Q: The target is adenylate kinase from Actinomycetota: MRIIILGAPGAGKGTQAQMLCEKFGIPQISTGAIFRENVAAGTELGKLAQGYIDEGRFVPDEITDALVRDRLHQDDTQDGFLLDGYPRTLAQVASLDEILLEQGHVVDIVLELVTDKDELVQRLLKRAEIEGRADDTADVISHRMDVYAEQTKPLSRVYEQRGILARVDGMGTVDEVQERLLEAIRSR

The starting nanobody, numbered sequentially like the target, is: QVKLEESGGGSVQTGGSLRLTCAASGRLDNIILIGWFRQAPGKEREFVSGILWEVGRTGYADSVKGRFTISRDNAKNTVDLQMNSLKPEDTAIYYCAALSRRNLLQLNKKEPYWGQGTQVTVSS

Predicted structure:
């Protein structure tokens, strides 16, 4: 089972993804974890990516795609995975298609957690207070959500046109949202 | 269901070319991928090339990149594999395969629809 999960910051995406991965016995793959693993291992790609991050520069798609390609060729991903945080652009959608096709694989389903912007802003403000982040204001959080929505809209549209997108209500308890995600997978 | 019929196999010398054709018929409305796999004697079946059916994006195994070209004809519902610069290592039975959305999501064991296969033999 090869899954992409989409969701705005603070939507509970990470918790839901972990629970799905445990249930299906598949690895959760995030670009953040891939970067950290490659940096820790001292790989050539990890050094290149870290160089951009240290200079405050955006990591080019070529490097991100190469890291994802390397990760998806490892043995533990051959029977499935859940991708979190990739793809984030239409170019990365095309790159992911190519990476999977090199192995005769496809994405099975894209799960999009749909959330209420106002409620999510309040959740993030509460978390920022607990963590002591004074810079996170309602306006900053709201702007980040608008940016996320605009960046994700084209991806959702492409996967919807392919007939593999499932939009799932991300509001409610962890267990309620998880059950909706499982039902979306079963009904496909 | 989906029915796949391969044609175009045969024998050639090293450096030669062959064109395989896969004719698809039946219910194609849920097909995600049509492509080619091959199985050499004593080896496991391996992916060669495929097309994401509705998107039209093509993909190739590393061992055939630059030598093989996959294409489709929507009017005939055929998928062709042009094989150039053939090597003895390309000797195998070539199978057309189709992967449907239903096959991806209904079973723990995903089974593509398979053709009967066509032999390709490359001699030195």
């Amino acid at each position: 089972m090869r899954i992409i999960i989409l969701g705005a910051p603070g939507a509970g995406k990470g918790t839901q993804a972990q629970m799905l991965c445990e249930k299906f016995g598949i690895p959760q793959i995030s670009t953040g974890a891939i970067f950290r693993e490659n940096v820790a291992a001292g790989t050539e790609l990890g050094k290149l990516a870290q160089g951009y991050i240290d200079e405050g520069r955006f990591v080019p798609d070529e490097i991100t795609d190469a890291l994802v390609r390397d990760r998806l060729h490892q043995d533990d991903t051959q029977d499935g995975f859940l991708l979190d945080g990739y793809p984030r652009t239409l170019a990365q959608v095309a790159s992911l298609d190519e990476i999977l096709l090199e192995q005769g694989h496809v994405v099975d389903i894209v799960l999009e957690l749909v959330t209420d912007k106002d409620e999510l802003v309040q959740r993030l403000l509460k978390r920022a207070e607990i963590e002591g982040r004074a810079d996170d204001t309602a306006d900053v959080i709201s702007h980040r959500m608008d940016v996320y929505a605009e960046q994700t809209k084209p991806l959702s549209r492409v996967y919807e046109q392919r007939g593999i997108l499932a939009r799932v209500d991300g509001m409610g308890t962890v267990d309620e949202v998880q059950e909706r995600l499982l039902e979306a997978i079963r009904s496909r | 269901q989906v029915k796949l019929e391969e044609s175009g196999g045969g024998s050639v010398q090293t450096g030669g070319s062959l064109r395989l054709t896969c004719a698809a018929s039946g219910r194609l409305d849920n097909i995600i991928l049509i492509g080619w796999f091959r199985q050499a004697p004593g080896k496991e079946r391996e992916f060669v090339s495929g097309i994401l059916w509705e998107v039209g994006r093509t993909g190739y195994a590393d061992s055939v990149k630059g030598r093989f070209t996959i294409s489709r004809d929507n009017a005939k519902n055929t998928v062709d594999l042009q094989m150039n610069s053939l090597k003895p290592e390309d000797t195998a039975i070539y199978y057309c395969a189709a992967l449907s959305r239903r096959n991806l999501l209904q079973l723990n064991k995903k089974e593509p629809y398979w053709g009967q296969g066509t032999q390709v033999t490359v001699s030195s």

A: Every structure and binding effect described here is predicted by computation, not measured.

Q: The first step puts phenylalanine in place of Leu52 and tyrosine in place of Arg57, both in the binder's CDR2. Leu52 contacts target Asp97 and Leu101; Arg57 touches Ala94 and forms a salt bridge with Asp97. True or false: this favors predicted binding.

A: False; it strongly disfavors it. No reliable complex emerges, perhaps through crowding or the lost charge pair.

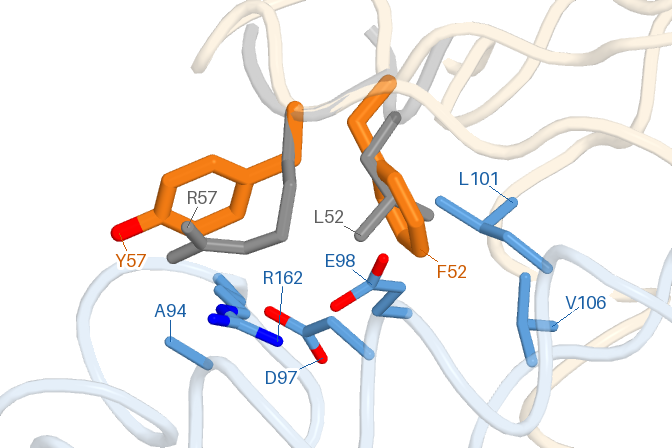
Tyr57 and Phe52 overlaid near target Asp97 and Leu101, with old side chains gray, new ones orange and target residues blue. Each close-up shows one of several predicted models, with close polar atoms joined by dashes; the text goes by what most predictions agree on, which may be fewer bonds.

Q: Next come serine in place of Arg57 and threonine in place of CDR3's Arg101, which hydrogen-bonds to the target backbone at Arg162 and Gly163. Is predicted binding tighter or looser?

A: Far looser, with no dependable pose. These short side chains probably cannot reach the arginines' partners.

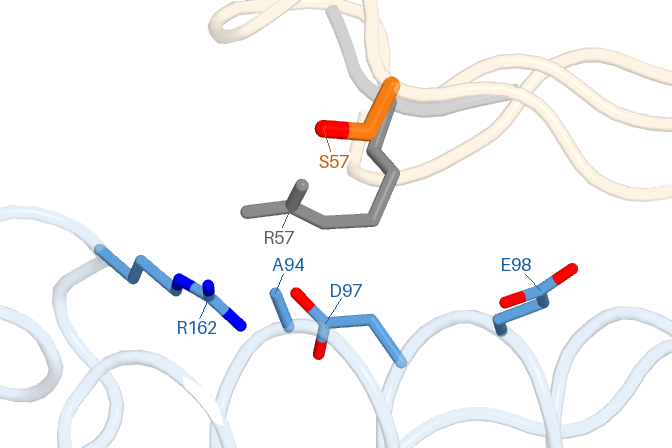
Serine in place of Arg57, overlaid near target Ala94 and Asp97.

Q: Take tryptophan in place of Arg101 and asparagine in place of Leu104, which rests against target Val106 and Asp108. Predicted gain, loss or no change?

A: A large loss, and the placement is uncertain. Tryptophan may be unable to reproduce arginine's hydrogen bonding, though neither substitution is isolated.

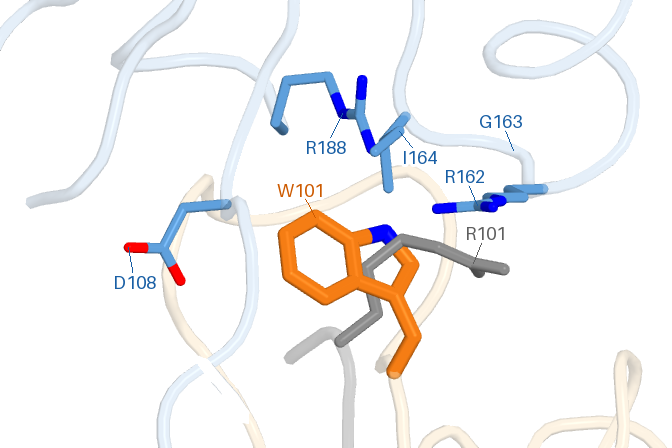
Tryptophan in place of Arg101, near target Arg162 and Gly163.

Q: Consider threonine in place of Glu54, phenylalanine in place of Leu99 and glutamine in place of Leu105. Glu54 grazes target Gln161, Leu99 brushes Val106, and Leu105 lies against Asp108 and Arg188. What is the predicted effect?

A: Strongly negative. Without a trustworthy pose, the cause is unclear.

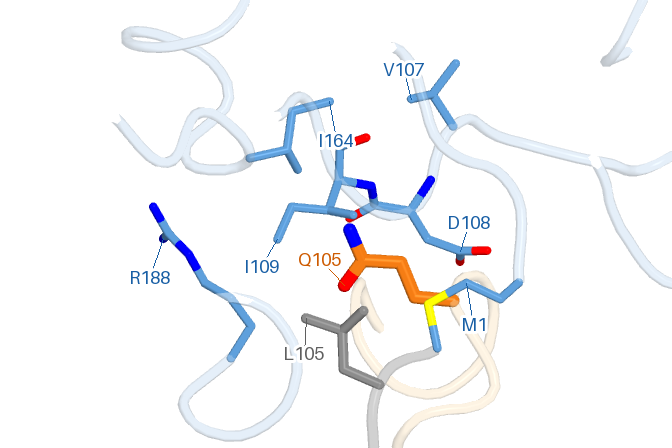
Glutamine in place of Leu105, overlaid near target Asp108 and Arg188.

Q: True or false: predicted binding benefits from valine in place of Arg101, the backbone's hydrogen-bond partner, and arginine in place of Lys110, which pairs with target Asp108 near Arg2.

A: False; it suffers greatly, leaving no settled pose. Position 110 keeps its charge, so valine's inability to donate side-chain hydrogen bonds is the likelier cause.

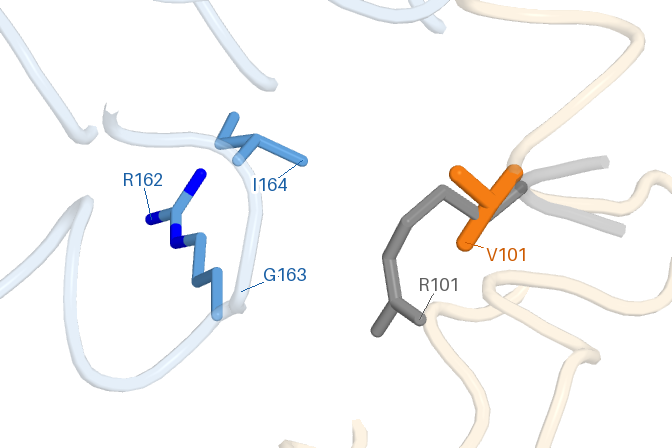
Valine in place of Arg101, overlaid near target Arg162 and Gly163.

Q: With asparagine in place of Leu52 and aspartate in place of Thr58, which skims target Leu101, is modelled binding tighter or looser?

A: Much looser, with no convincing complex. Polar groups may suit the greasy Leu101 poorly, and target Asp97 could repel the added acid.

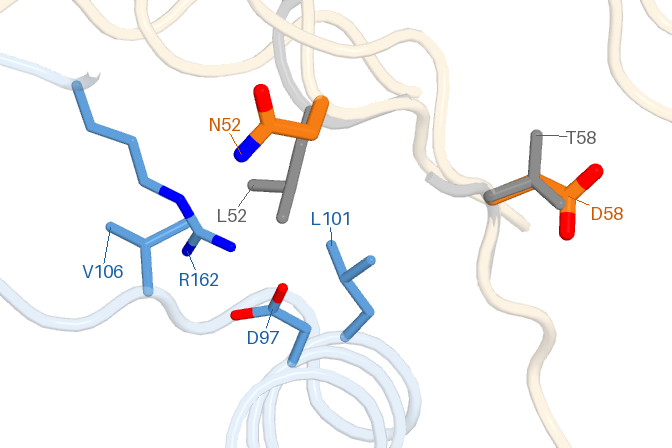
Asn52 and Asp58 overlaid near target Asp97 and Leu101.

Q: Now take methionine in place of CDR1's Leu33, which contacts target Leu101 and Val106, and arginine in place of Leu99, which only brushes Val106. Predicted gain, loss or no change?

A: A gain, and this becomes the parent sequence. Met33 keeps leucine's contacts, while Arg99 leans on target Val106 and forms a salt bridge with Asp108, despite nearby Arg2. The binder's Asn103 also gains a backbone hydrogen bond with target Arg188. The new charge pair plausibly helps, but the credit is shared.

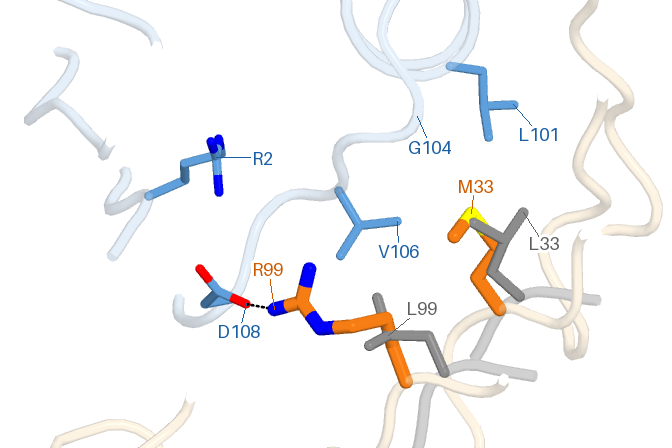
Met33 and Arg99 beside target Leu101, Val106 and Asp108.

Q: Leu104 now contacts target Asp108, Ile109 and Arg188, and Leu105 meets Met1, Phe24, Ile185 and Arg186. What is the predicted effect of asparagine in place of Leu104 and alanine in place of Leu105?

A: About neutral, so the parent sequence stays. Asn104 makes a backbone hydrogen bond with target Arg188, while Ala105 touches only lightly. That bond may offset the lost packing.

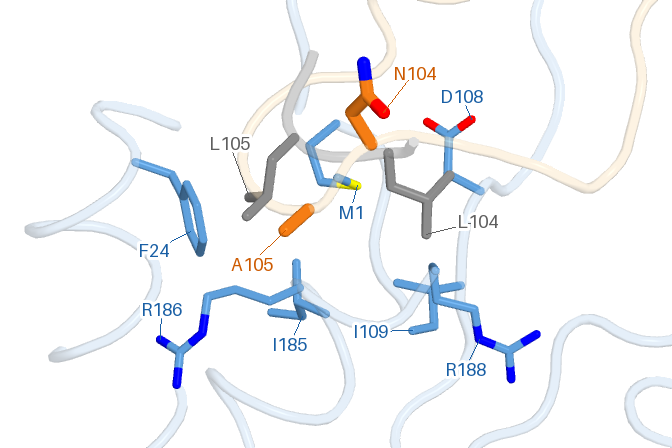
Asn104 and Ala105 near target Ile109, Ile185 and Arg188.

Q: This step puts aspartate in place of Val55, arginine in place of Gln106 and glycine in place of Asn108. Only Val55 has a steady contact, with target Arg162. True or false: predicted binding improves.

A: False; it worsens. None of the new residues holds a contact. Met33 gains target Gly104, but Leu52 loses Asp97, and Arg57 loses Ala94 and Leu101. A looser CDR2 might contribute.

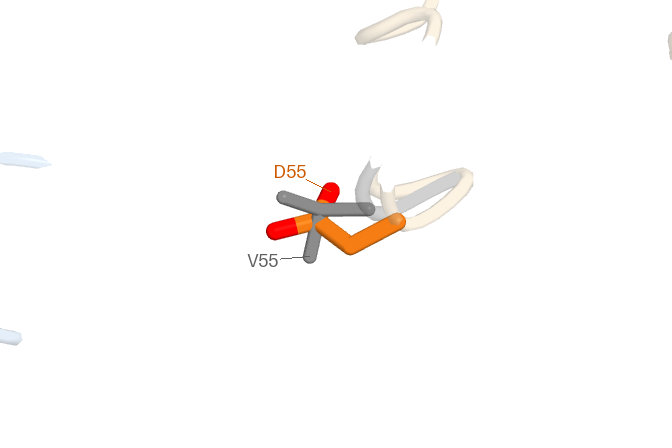
Aspartate in place of Val55, with no target residue close enough to draw.

Q: Is predicted binding tighter or looser with valine in place of Leu52 and isoleucine in place of Arg57, both touching target Asp97 and Leu101?

A: Far looser, and no firm pose emerges. Greasiness alone seems insufficient: valine has less reach, and isoleucine cannot make the salt bridge.

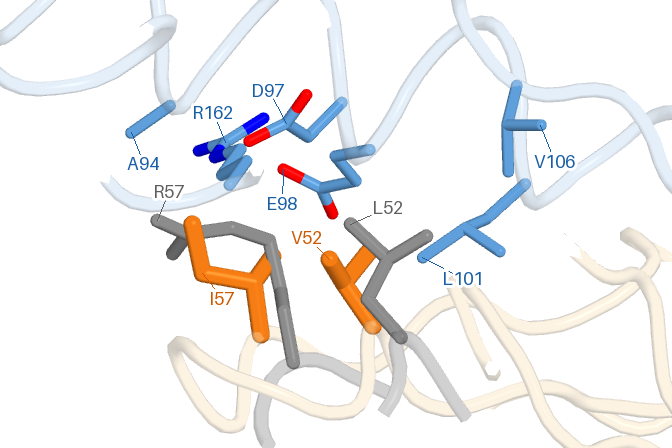
Ile57 and Val52 near target Asp97 and Leu101.

Q: Take proline in place of Leu52, arginine in place of Gly59 and histidine in place of Arg102. Gly59 grazes target Leu101, and Arg102 grazes Arg188. Predicted gain, loss or no change?

A: A large loss, with the complex unresolved. Proline could distort CDR2, or arginine could crowd the space beside glycine.

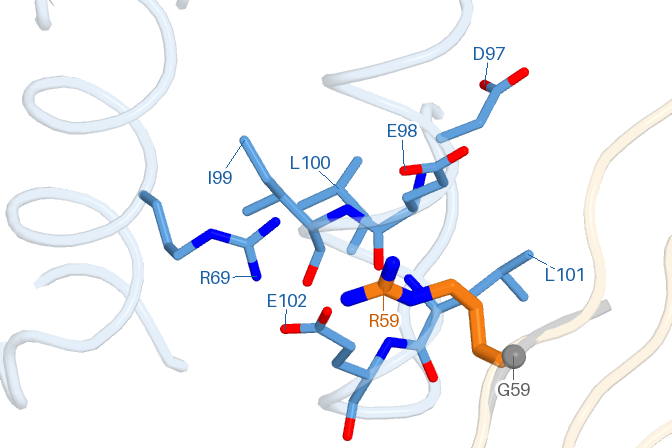
Arginine in place of Gly59, overlaid near target Leu101 and Glu102.

Q: Consider aspartate in place of Asn30, leucine in place of Ile32 and isoleucine in place of Leu104. Asn30 has no lasting contact, Ile32 meets target Val106, and Leu104 meets Asp108, Ile109 and Arg188. What is the predicted effect?

A: Positive, and all are carried forward. Leu32 reaches target Ile164, Ile104 contacts Ile109, Ile185 and Arg188, and Asp30 stays free. The reshaped hydrophobic side chains may fit better.

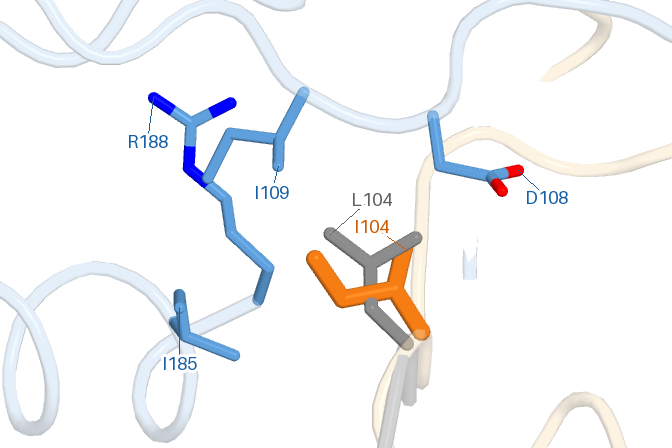
Isoleucine in place of Leu104, beside target Ile109, Ile185 and Arg188.

Q: Next are tyrosine in place of Val55, proline in place of Arg102 and arginine in place of Leu107. The old residues respectively touch target Arg162, graze Arg188, and rest on Met1 and Asp108. True or false: this favors modelled binding.

A: False; it heavily disfavors it, and the binder has no clear placement. Proline might bend CDR3 unfavorably, but any of the substitutions could be responsible.

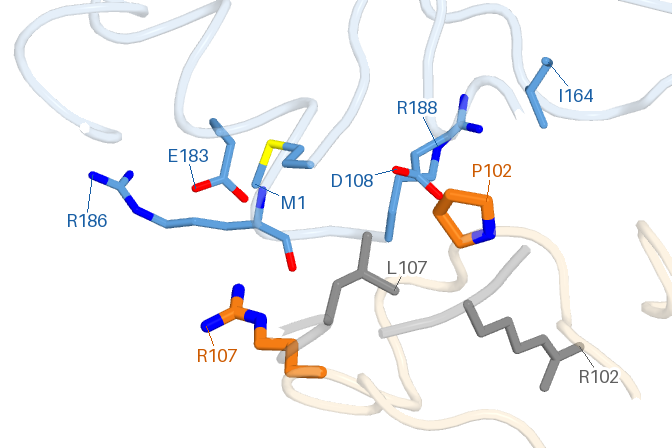
Arg107 and Pro102 overlaid near target Met1, Asp108 and Arg188.

Q: With tyrosine in place of Leu52, beside target Asp97 and Leu101, and glutamate in place of Arg102, beside Arg188, is predicted binding tighter or looser?

A: Much looser, with no credible pose. Leucine's particular shape may matter at 52, though it is never changed alone.

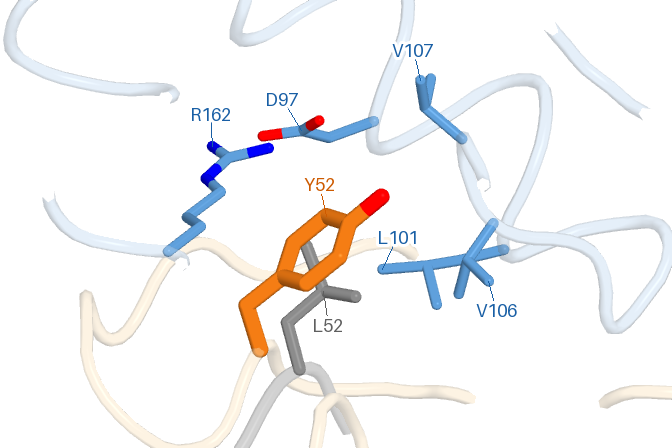
Tyrosine in place of Leu52, near target Asp97 and Leu101.

Q: Take glutamate in place of Ile51, which skims target Leu101, and aspartate in place of Val55, which contacts Arg162. Predicted gain, loss or no change?

A: A gain, giving a new parent sequence. Glu51 still only skims, Asp55 holds no contact, and Leu52 and Arg57 shed some packing. However, the binder's Glu54 gains a salt bridge with target Arg162, which may compensate. Asp55 also appears in an earlier losing step, so its value seems to depend on context.

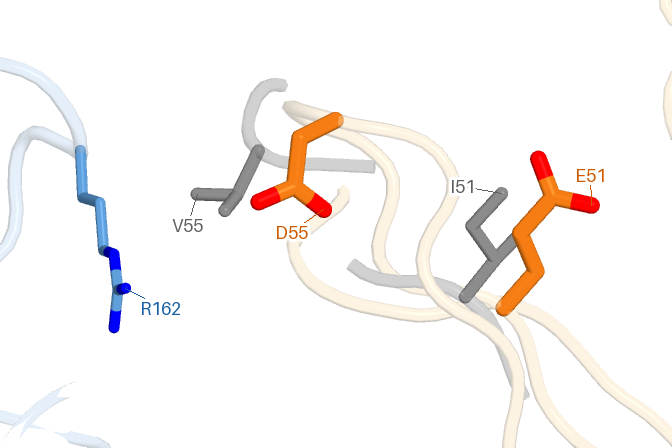
Glu51 and Asp55, with target Arg162.

Q: What is the predicted effect of leucine in place of Arg99, which touches target Val106 and pairs with Asp108, together with glutamine in place of Leu105, which contacts Phe24, Ile185 and Arg186?

A: Strongly negative, with no assured pose. Losing the salt bridge probably matters, although Gln105 also appears in another heavy loss.

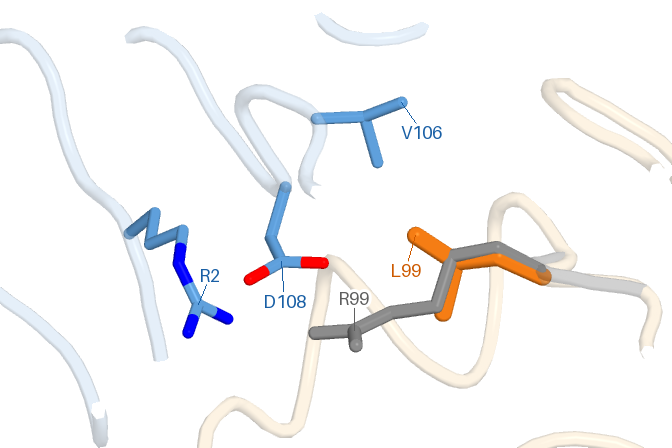
Leucine in place of Arg99, overlaid near target Val106 and Asp108.

Q: Which design is best overall?

A: The parent sequence carrying Asp30, Leu32, Met33, Glu51, Asp55, Arg99 and Ile104. Its predicted binding is far better than the start's, and its modelled interface is confident: QVKLEESGGGSVQTGGSLRLTCAASGRLDDILMIGWFRQAPGKEREFVSGELWEDGRTGYADSVKGRFTISRDNAKNTVDLQMNSLKPEDTAIYYCAARSRRNILQLNKKEPYWGQGTQVTVSS

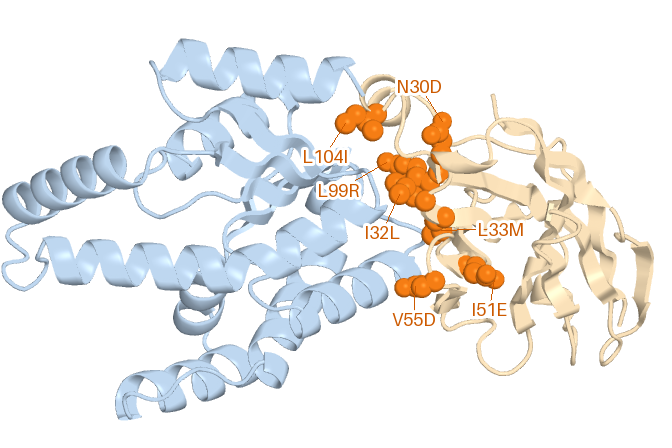
The final complex, with the target pale blue, the binder pale orange and the changed side chains as orange spheres.

Q: What does this target want from a binder?

A: The predictions favor hydrophobic contacts flanked by charge pairs. The binder's Leu32, Met33, Phe47 and Leu52 cover the patch around target Leu101, Val106 and Ile164. Ile104 and Leu105 cover Ile109, Ile185 and Phe24, although asparagine and alanine together are tolerated there.

Around these, the favored pairs are binder Arg57 with target Asp97, Arg99 with Asp108, and Glu54 with Arg162. Binder Arg101 hydrogen-bonds to the backbone of target Arg162, and Asn103 to that of Arg188.

The predictions argue against replacing the binder's Leu52, Arg57, Arg101 or Arg102, and against glutamine at 105. Every such variant fares far worse, though each carries other substitutions too.